# A minibinder against a PqqD family protein

Our starting design is a helical minibinder of 93 residues, which lays its first and third helices against strands and loops of its target, a PqqD family protein.

Target: MTTRYQRPDHLGLIEMDGEADTWPSAYLAILPAGPIHTLDPTGYLIWCTAVDVGEETEVIAEVCVITGETAGHIGADVTAFLGELVRMGLLKAGPES

Starting design: QKDDEEDEKIFQSIIRVALYIASELEQGDESAEEAIEQLFEQAEELFRKLKKTPESKKLLKMLDKIFDKVEKKAKKKTKKTKKKSKLSLKQQQ

Here is the predicted structure of the unmutated complex.
């Protein structure tokens, strides 16, 4: 059983350039009045991957490929962060069986 | 004169305006163009109050990127002297 993620409705997003060869950071908010959230490069990478591949285990795998980390070391942290993104309203989690 | 706390509030206000511009740009209808123009005016006014720092310079680069996207959409409509002048005002960073 895995969680699927989608970009929520009314999400405003702007990228902020990072250092050379780094992933950008981002500002996000549910518009018009939601709080502004800042995602650092790692957090924004996880968010982008979640929206792009949608499935939690694939998100962990893709993040590992991009960062060079192993699932054994970061998998639980990635899963926890995805949960935080859902709780903040920056991702929708679908109850896929 | 307020210090860094006031500057942070101004910075956050510009971010919110930029987020709204990006959202309106995705919608793409005719009323979006007028709303986006007013939002850029708000952002420009706020930016004039902001201290010049490396962080505010990054913010300006981000606004320039959004501005370029808006300019491309505006070119599909009739260019007017007034709209051209408004875009030129955006360039006075």
């Amino acid at each position: 059983m895995t969680t699927r993620y989608q970009r929520p409705d009314h999400l405003g997003l702007i990228e902020m350039d990072g250092e050379a060869d780094t992933w950008p950071s981002a500002y996000l908010a549910i518009l018009p009045a939601g709080p502004i959230h800042t995602l650092d490069p790692t957090g924004y990478l996880i968010w982008c991957t979640a929206v792009d591949v949608g499935e939690e285990t694939e998100v962990i795998a893709e993040v590992c490929v991009i960062t060079g980390e192993t699932a054994g070391h970061i998998g639980a942290d990635v899963t926890a962060f995805l949960g935080e993104l859902v709780r903040m309203g920056l991702l929708k989690a679908g109850p896929e069986s | 004169q307020k210090d860094d706390e006031e500057d942070e509030k101004i910075f956050q206000s510009i971010i919110r305006v930029a987020l709204y511009i990006a959202s309106e740009l995705e919608q793409g209808d005719e009323s979006a163009e007028e709303a986006i123009e007013q939002l850029f005016e708000q952002a420009e006014e706020l930016f004039r109050k902001l201290k010049k720092t490396p962080e505010s310079k990054k913010l300006l680069k981000m606004l320039d990127k959004i501005f370029d996207k808006v300019e491309k959409k505006a070119k599909k409509k009739t260019k007017k002297t007034k709209k051209k002048s408004k875009l030129s005002l955006k360039q006075q960073q």

On helix 1 of the binder, I15, A18 and L19 meet the target's strands, R16 and Y20 reach the loop around target P32, and E26 pairs with target R7. Helix 3 adds M62, against target I14 and M16, and K65, paired with target D17.

All structures and binding changes here are computed, and none is measured in a laboratory. Each candidate is made from the best design so far, called the reference, and compared with it.

## Helix 3 and the target's P32 loop

Binder E55, on helix 3, has no lasting contact with the target. Could you say whether the binder attaches better after E to L at position 55? No, it is predicted to attach about as before, and the reference stands. Leucine makes no lasting contact either, and small shifts elsewhere, including M62 leaving target I14 and M16, seem to have little net effect.

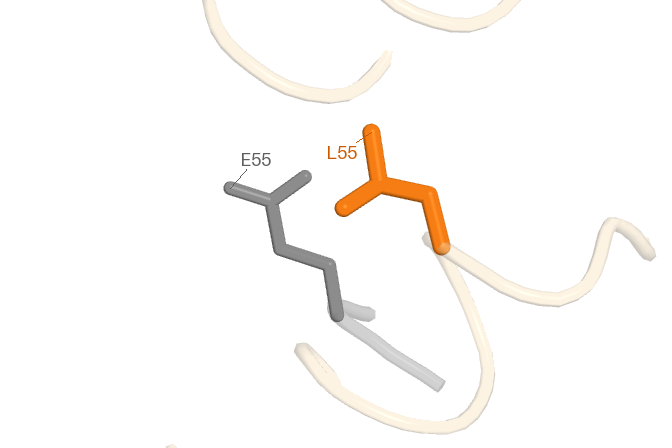
E to L at position 55, with the old binder laid onto the new pose, the old side chain gray and the new orange; target residues, otherwise blue, are too distant to draw. These views use one predicted model apiece and draw its polar contacts as dashes; a bond that most other predictions lack is treated as absent in the text.

Binder R16 hydrogen-bonds to the backbone of target P32 and G34 and rests on target I36. Is R to K at position 16 good or bad for binding? Neither, by prediction, so arginine stays. Lysine preserves those contacts and adds target L31, suggesting that one long, positive side chain can stand in for the other.

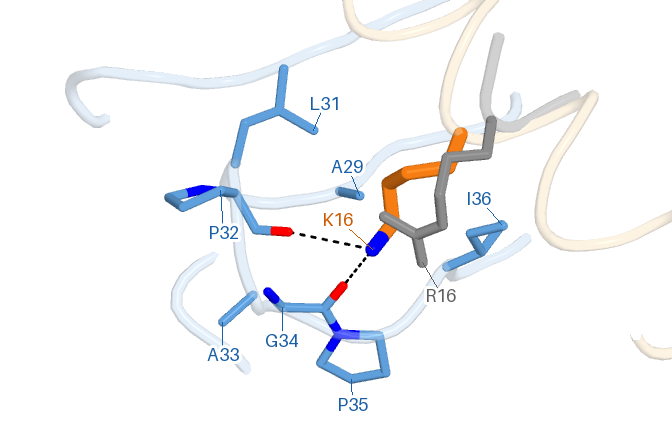
R to K at position 16, with target L31, P32, G34 and I36.

## Helix 1 across the target's strands

Next to the loop-binding R16, binder I15 lies against target I14, Y27 and I36. After I to H at position 15 and R to Y at position 16, is binding more or less avid? Far less avid, the prediction says. No reliable pose emerges, so there are no new contacts to read. Histidine may suit this greasy patch poorly, but we cannot separate the two replacements.

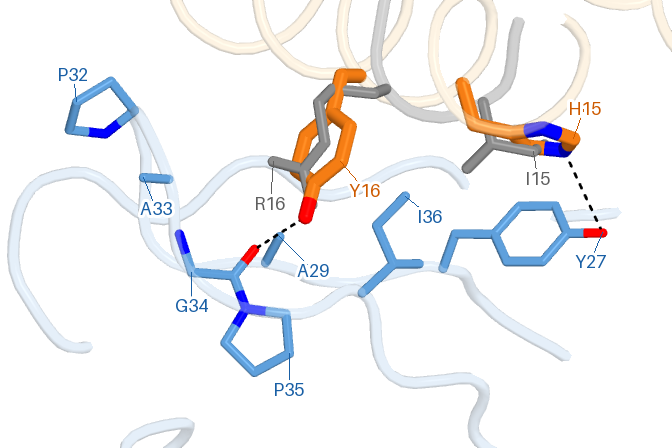
I to H at position 15 and R to Y at position 16, with target Y27, P32, G34 and I36.

Binder F11 grazes target Y27, while L19 nestles among target G12, L13, I14 and L28. What is your verdict on F to D at position 11 with L to A at position 19? Severely detrimental to predicted binding. The binder cannot be placed with confidence. Alanine probably leaves leucine's space unfilled, though the new charge at 11 may also contribute.

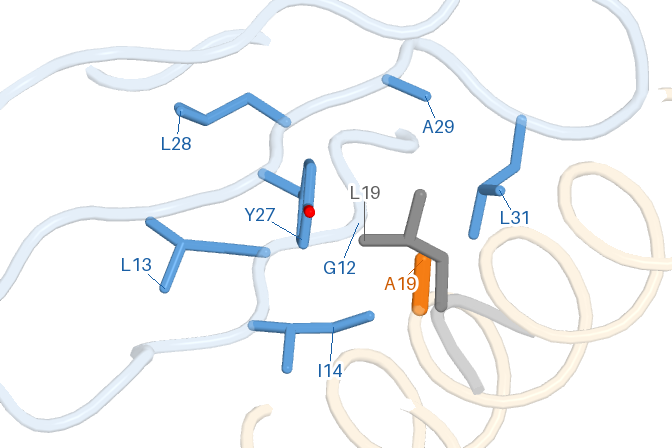
L to A at position 19, with target G12, L13, I14 and L28.

Return to binder I15, on its patch of target I14, Y27 and I36. Does I to K at position 15 help, hurt or do nothing? It hurts modelled binding greatly, and the pose is again uncertain. This replacement comes alone, so we can infer that the hydrophobic patch tolerates a charged side chain poorly.

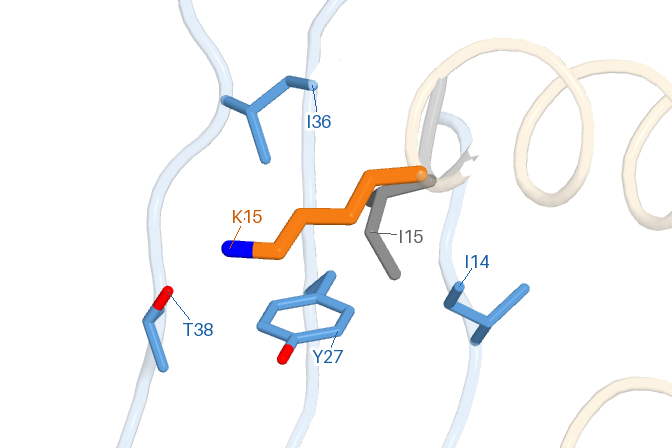
I to K at position 15, with target I14, Y27, I36 and T38.

## Helix 1 and the loops bordering the strands

Binder S23 only brushes target L31. True or false: with S to Y at position 23, the binder no longer binds as well as the reference? False; it is predicted to bind better and becomes the reference. Tyrosine lies against target H10 and L31 and hydrogen-bonds to H10. Its ring likely bridges a gap that serine is too short to span.

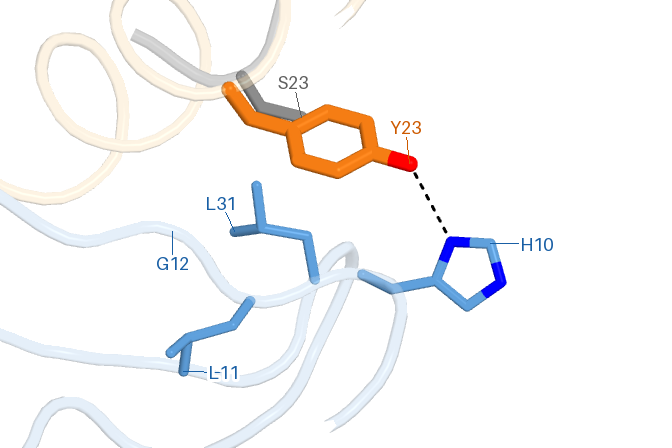
S to Y at position 23, with target H10, L11, G12 and L31.

In this reference, binder A18 scarcely reaches target I14, while Y20 covers target L31 and P32 and hydrogen-bonds to the P32 backbone. Would you say attachment improves after A to S at position 18 and Y to F at position 20? Yes, in the prediction it does, and both replacements carry forward. Serine settles against target I14, and phenylalanine keeps the ring contacts without the hydrogen bond. That bond appears dispensable, although neither replacement can claim the gain alone.

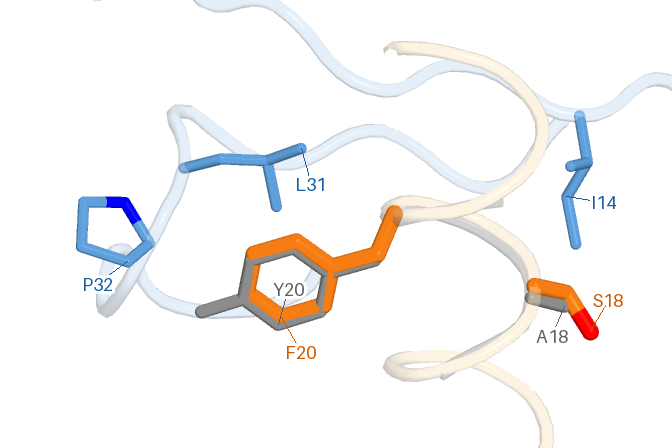
A to S at position 18 and Y to F at position 20, with target I14, L31 and P32.

Binder F11 still skims target Y27, and I15 now rests on target Y27 and I36. Good or bad for binding: F to Y at position 11 with I to R at position 15? Very bad, as computed. Y11 finds no stable partner, R15 still lies on target Y27 and I36, and S18 loses target I14. As with lysine, a charge on this hydrophobic patch is the likely problem, even with the contacts preserved.

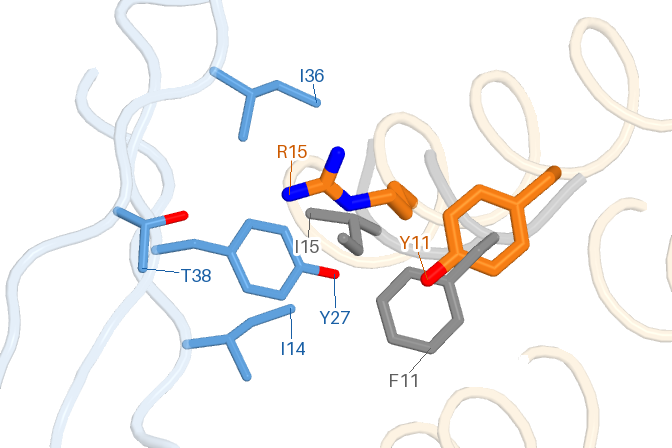
F to Y at position 11 and I to R at position 15, with target I14, Y27 and I36.

## The charged edges

Binder Q12 lightly touches target I36, Y23 holds target H10 and L31, and E26 forms a salt bridge with target R7. After Q to E at position 12, Y to N at position 23 and E to K at position 26, is binding more or less avid? Less avid, it seems from the model. E12 remains marginal, N23 keeps target L31 but loses H10, and K26 brings a positive charge beside target R7. Repulsion and the missing ring could both matter.

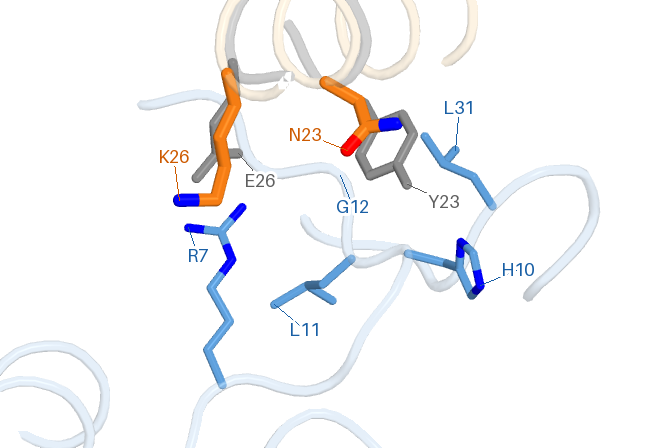
Y to N at position 23 and E to K at position 26, with target R7, H10 and L31.

Binder E26 and K65 form salt bridges with target R7 and D17, respectively, and F11 grazes target Y27. Your verdict on F to S at position 11, E to A at position 26 and K to Y at position 65? Detrimental, by prediction. S11 and A26 have no steady partners, and Y65 only brushes target E15. Losing both charge pairs is a plausible cause.

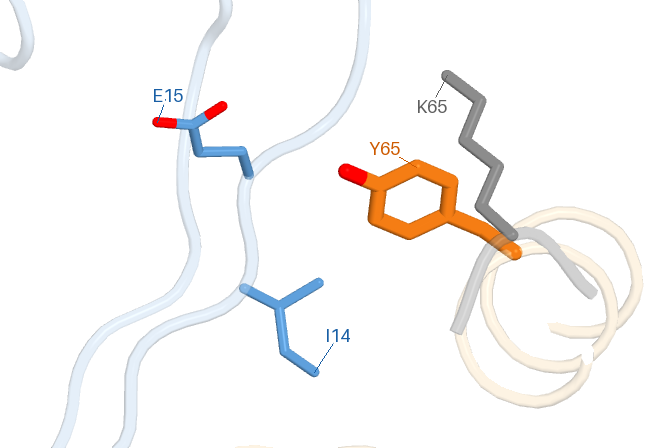
K to Y at position 65, with the old binder laid onto the new pose, beside target I14 and E15.

Now take binder E26, the partner of target R7, by itself. How would you rate E to D at position 26: helpful, harmful or neutral? Harmful to predicted binding, so glutamate stays. Aspartate has the same charge but is one carbon shorter, and it hardly reaches R7. The salt bridge apparently needs length as well as charge.

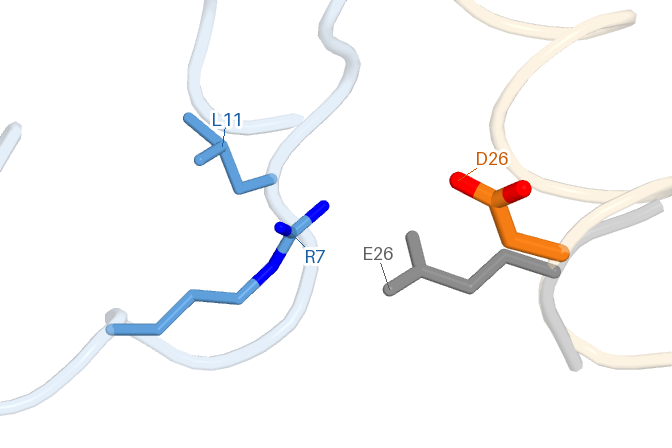
E to D at position 26, with target R7 and L11.

## The binder's body and the face around target I14

Binder F67, on helix 3, has no regular contact with the target. True or false: F to N at position 67 weakens binding? False; it is expected to bind about as well, and the reference is unchanged. Asparagine does not engage the target either, which probably explains the indifference.

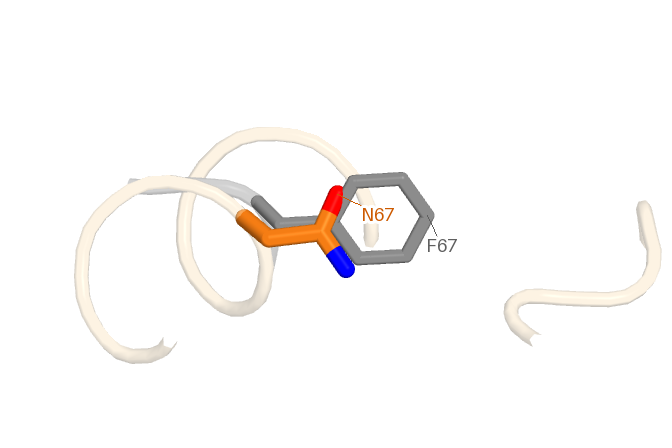
F to N at position 67, with no target residue near enough to draw.

Binder R16 holds the target's P32 loop, A22 skims target L13 and I14, and M62 leans on target I14 and M16. Can you tell whether attachment improves after R to M at position 16, A to V at position 22 and M to K at position 62? Yes, it is predicted to improve, and this candidate becomes the reference. Binder M16 gives up the loop hydrogen bonds but keeps target I36. V22 presses on target I14, as does K62, which also hydrogen-bonds to the backbone of target E15. Fuller packing and the new bond may both help, but their shares are unknown.

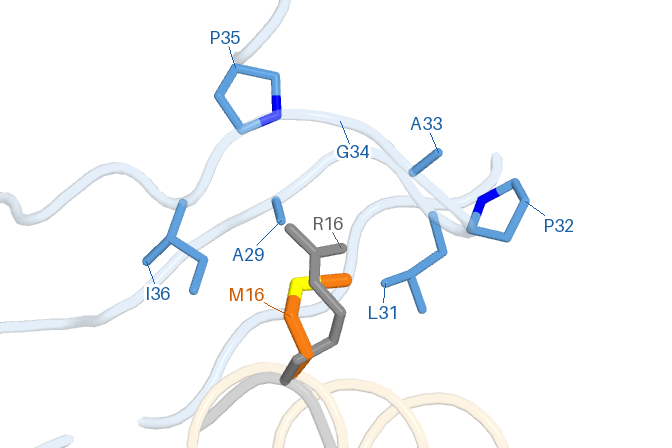
R to M at position 16, with target A29, P32, G34 and I36.

Neither binder F40, on helix 2, nor K52, in a loop, keeps contact with the target. Are F to V at position 40 and K to P at position 52 together good or bad? Bad for modelled binding. Neither new residue engages the target, and the contacts do not explain the loss. The binder's own fold may be disturbed.

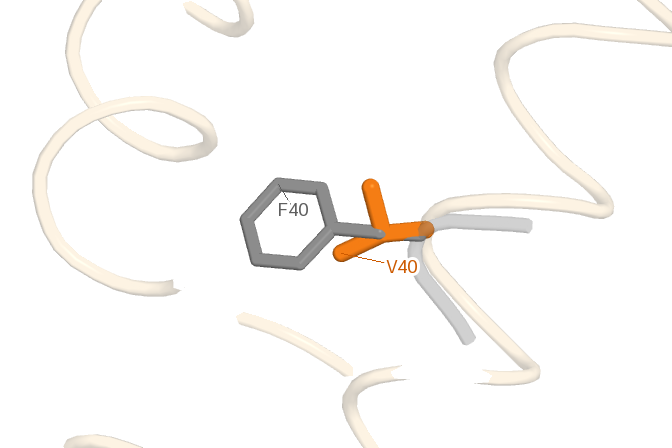
F to V at position 40, with no target residue within drawing distance.

Binder F20 covers target L31 and P32, V22 meets target I14, and L59 touches target M16. After F to H at position 20, V to I at position 22 and L to I at position 59, does the binder hold more or less avidly? Less avidly, the model suggests. H20 keeps its neighbours and hydrogen-bonds to the target P32 backbone, and I22 stays on target I14. However, I59 loses target M16, L19 loses target A29, and K62 loses target I14. The lost packing may outweigh the added bond.

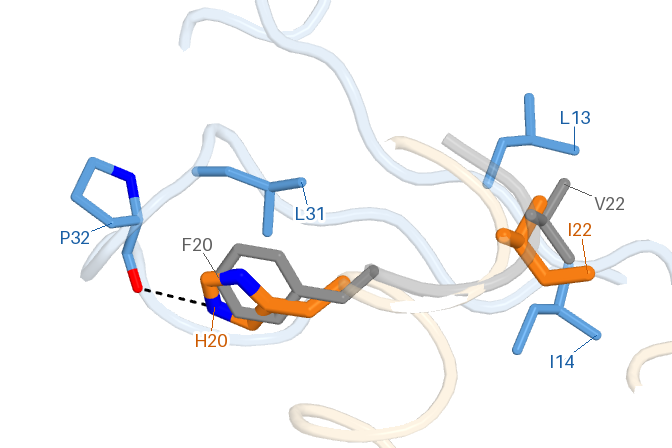
F to H at position 20 and V to I at position 22, with target L13, I14, L31 and P32.

Binder V22 and K62 share target I14, K62 bonds to the target E15 backbone, and Y23 engages target H10 and L31. What verdict would you give V to K at position 22, Y to L at position 23 and K to F at position 62? Strongly detrimental, as predicted. K22 lies on target I14, L23 on target L31, and F62 on target I14 and M16, but the hydrogen bonds to H10 and E15 are gone. Their loss, with a charge replacing valine against a greasy surface, could explain the drop.

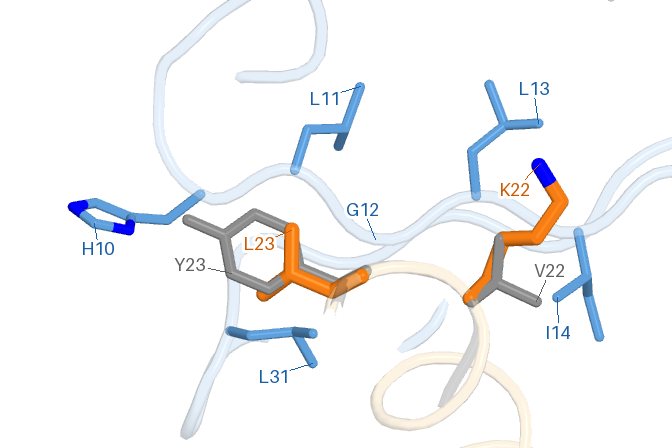
V to K at position 22 and Y to L at position 23, with target H10, I14 and L31.

## The whole interface

The best design carries R to M at position 16, A to S at 18, Y to F at 20, A to V at 22, S to Y at 23 and M to K at 62. Its interface is confidently modelled, and it is predicted to bind far better than the start.

Final design: QKDDEEDEKIFQSIIMVSLFIVYELEQGDESAEEAIEQLFEQAEELFRKLKKTPESKKLLKKLDKIFDKVEKKAKKKTKKTKKKSKLSLKQQQ

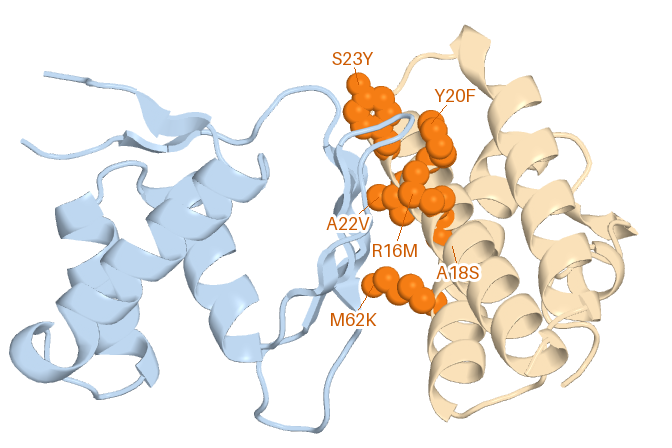
The final complex, with the target pale blue, the binder pale orange and side chains that differ from the start as orange spheres.

So what does this target want? The predictions favor a hydrophobic face on binder helix 1, with isoleucine at 15 against target Y27 and I36 and leucine at 19 across the strands. Beyond these, they favor tyrosine at 23 to reach target H10 and glutamate at 26 to reach target R7. Methionine at 16, phenylalanine at 20, valine at 22, and leucine at 59 and lysine at 62 on helix 3 also fit, though the evidence for them comes from combined replacements.

The predictions argue against positive charge at 15, a shorter or oppositely charged side chain at 26, and probably a small one at 19. They also call for care away from the interface, where some replacements are tolerated but the pair at 40 and 52 lowers predicted binding.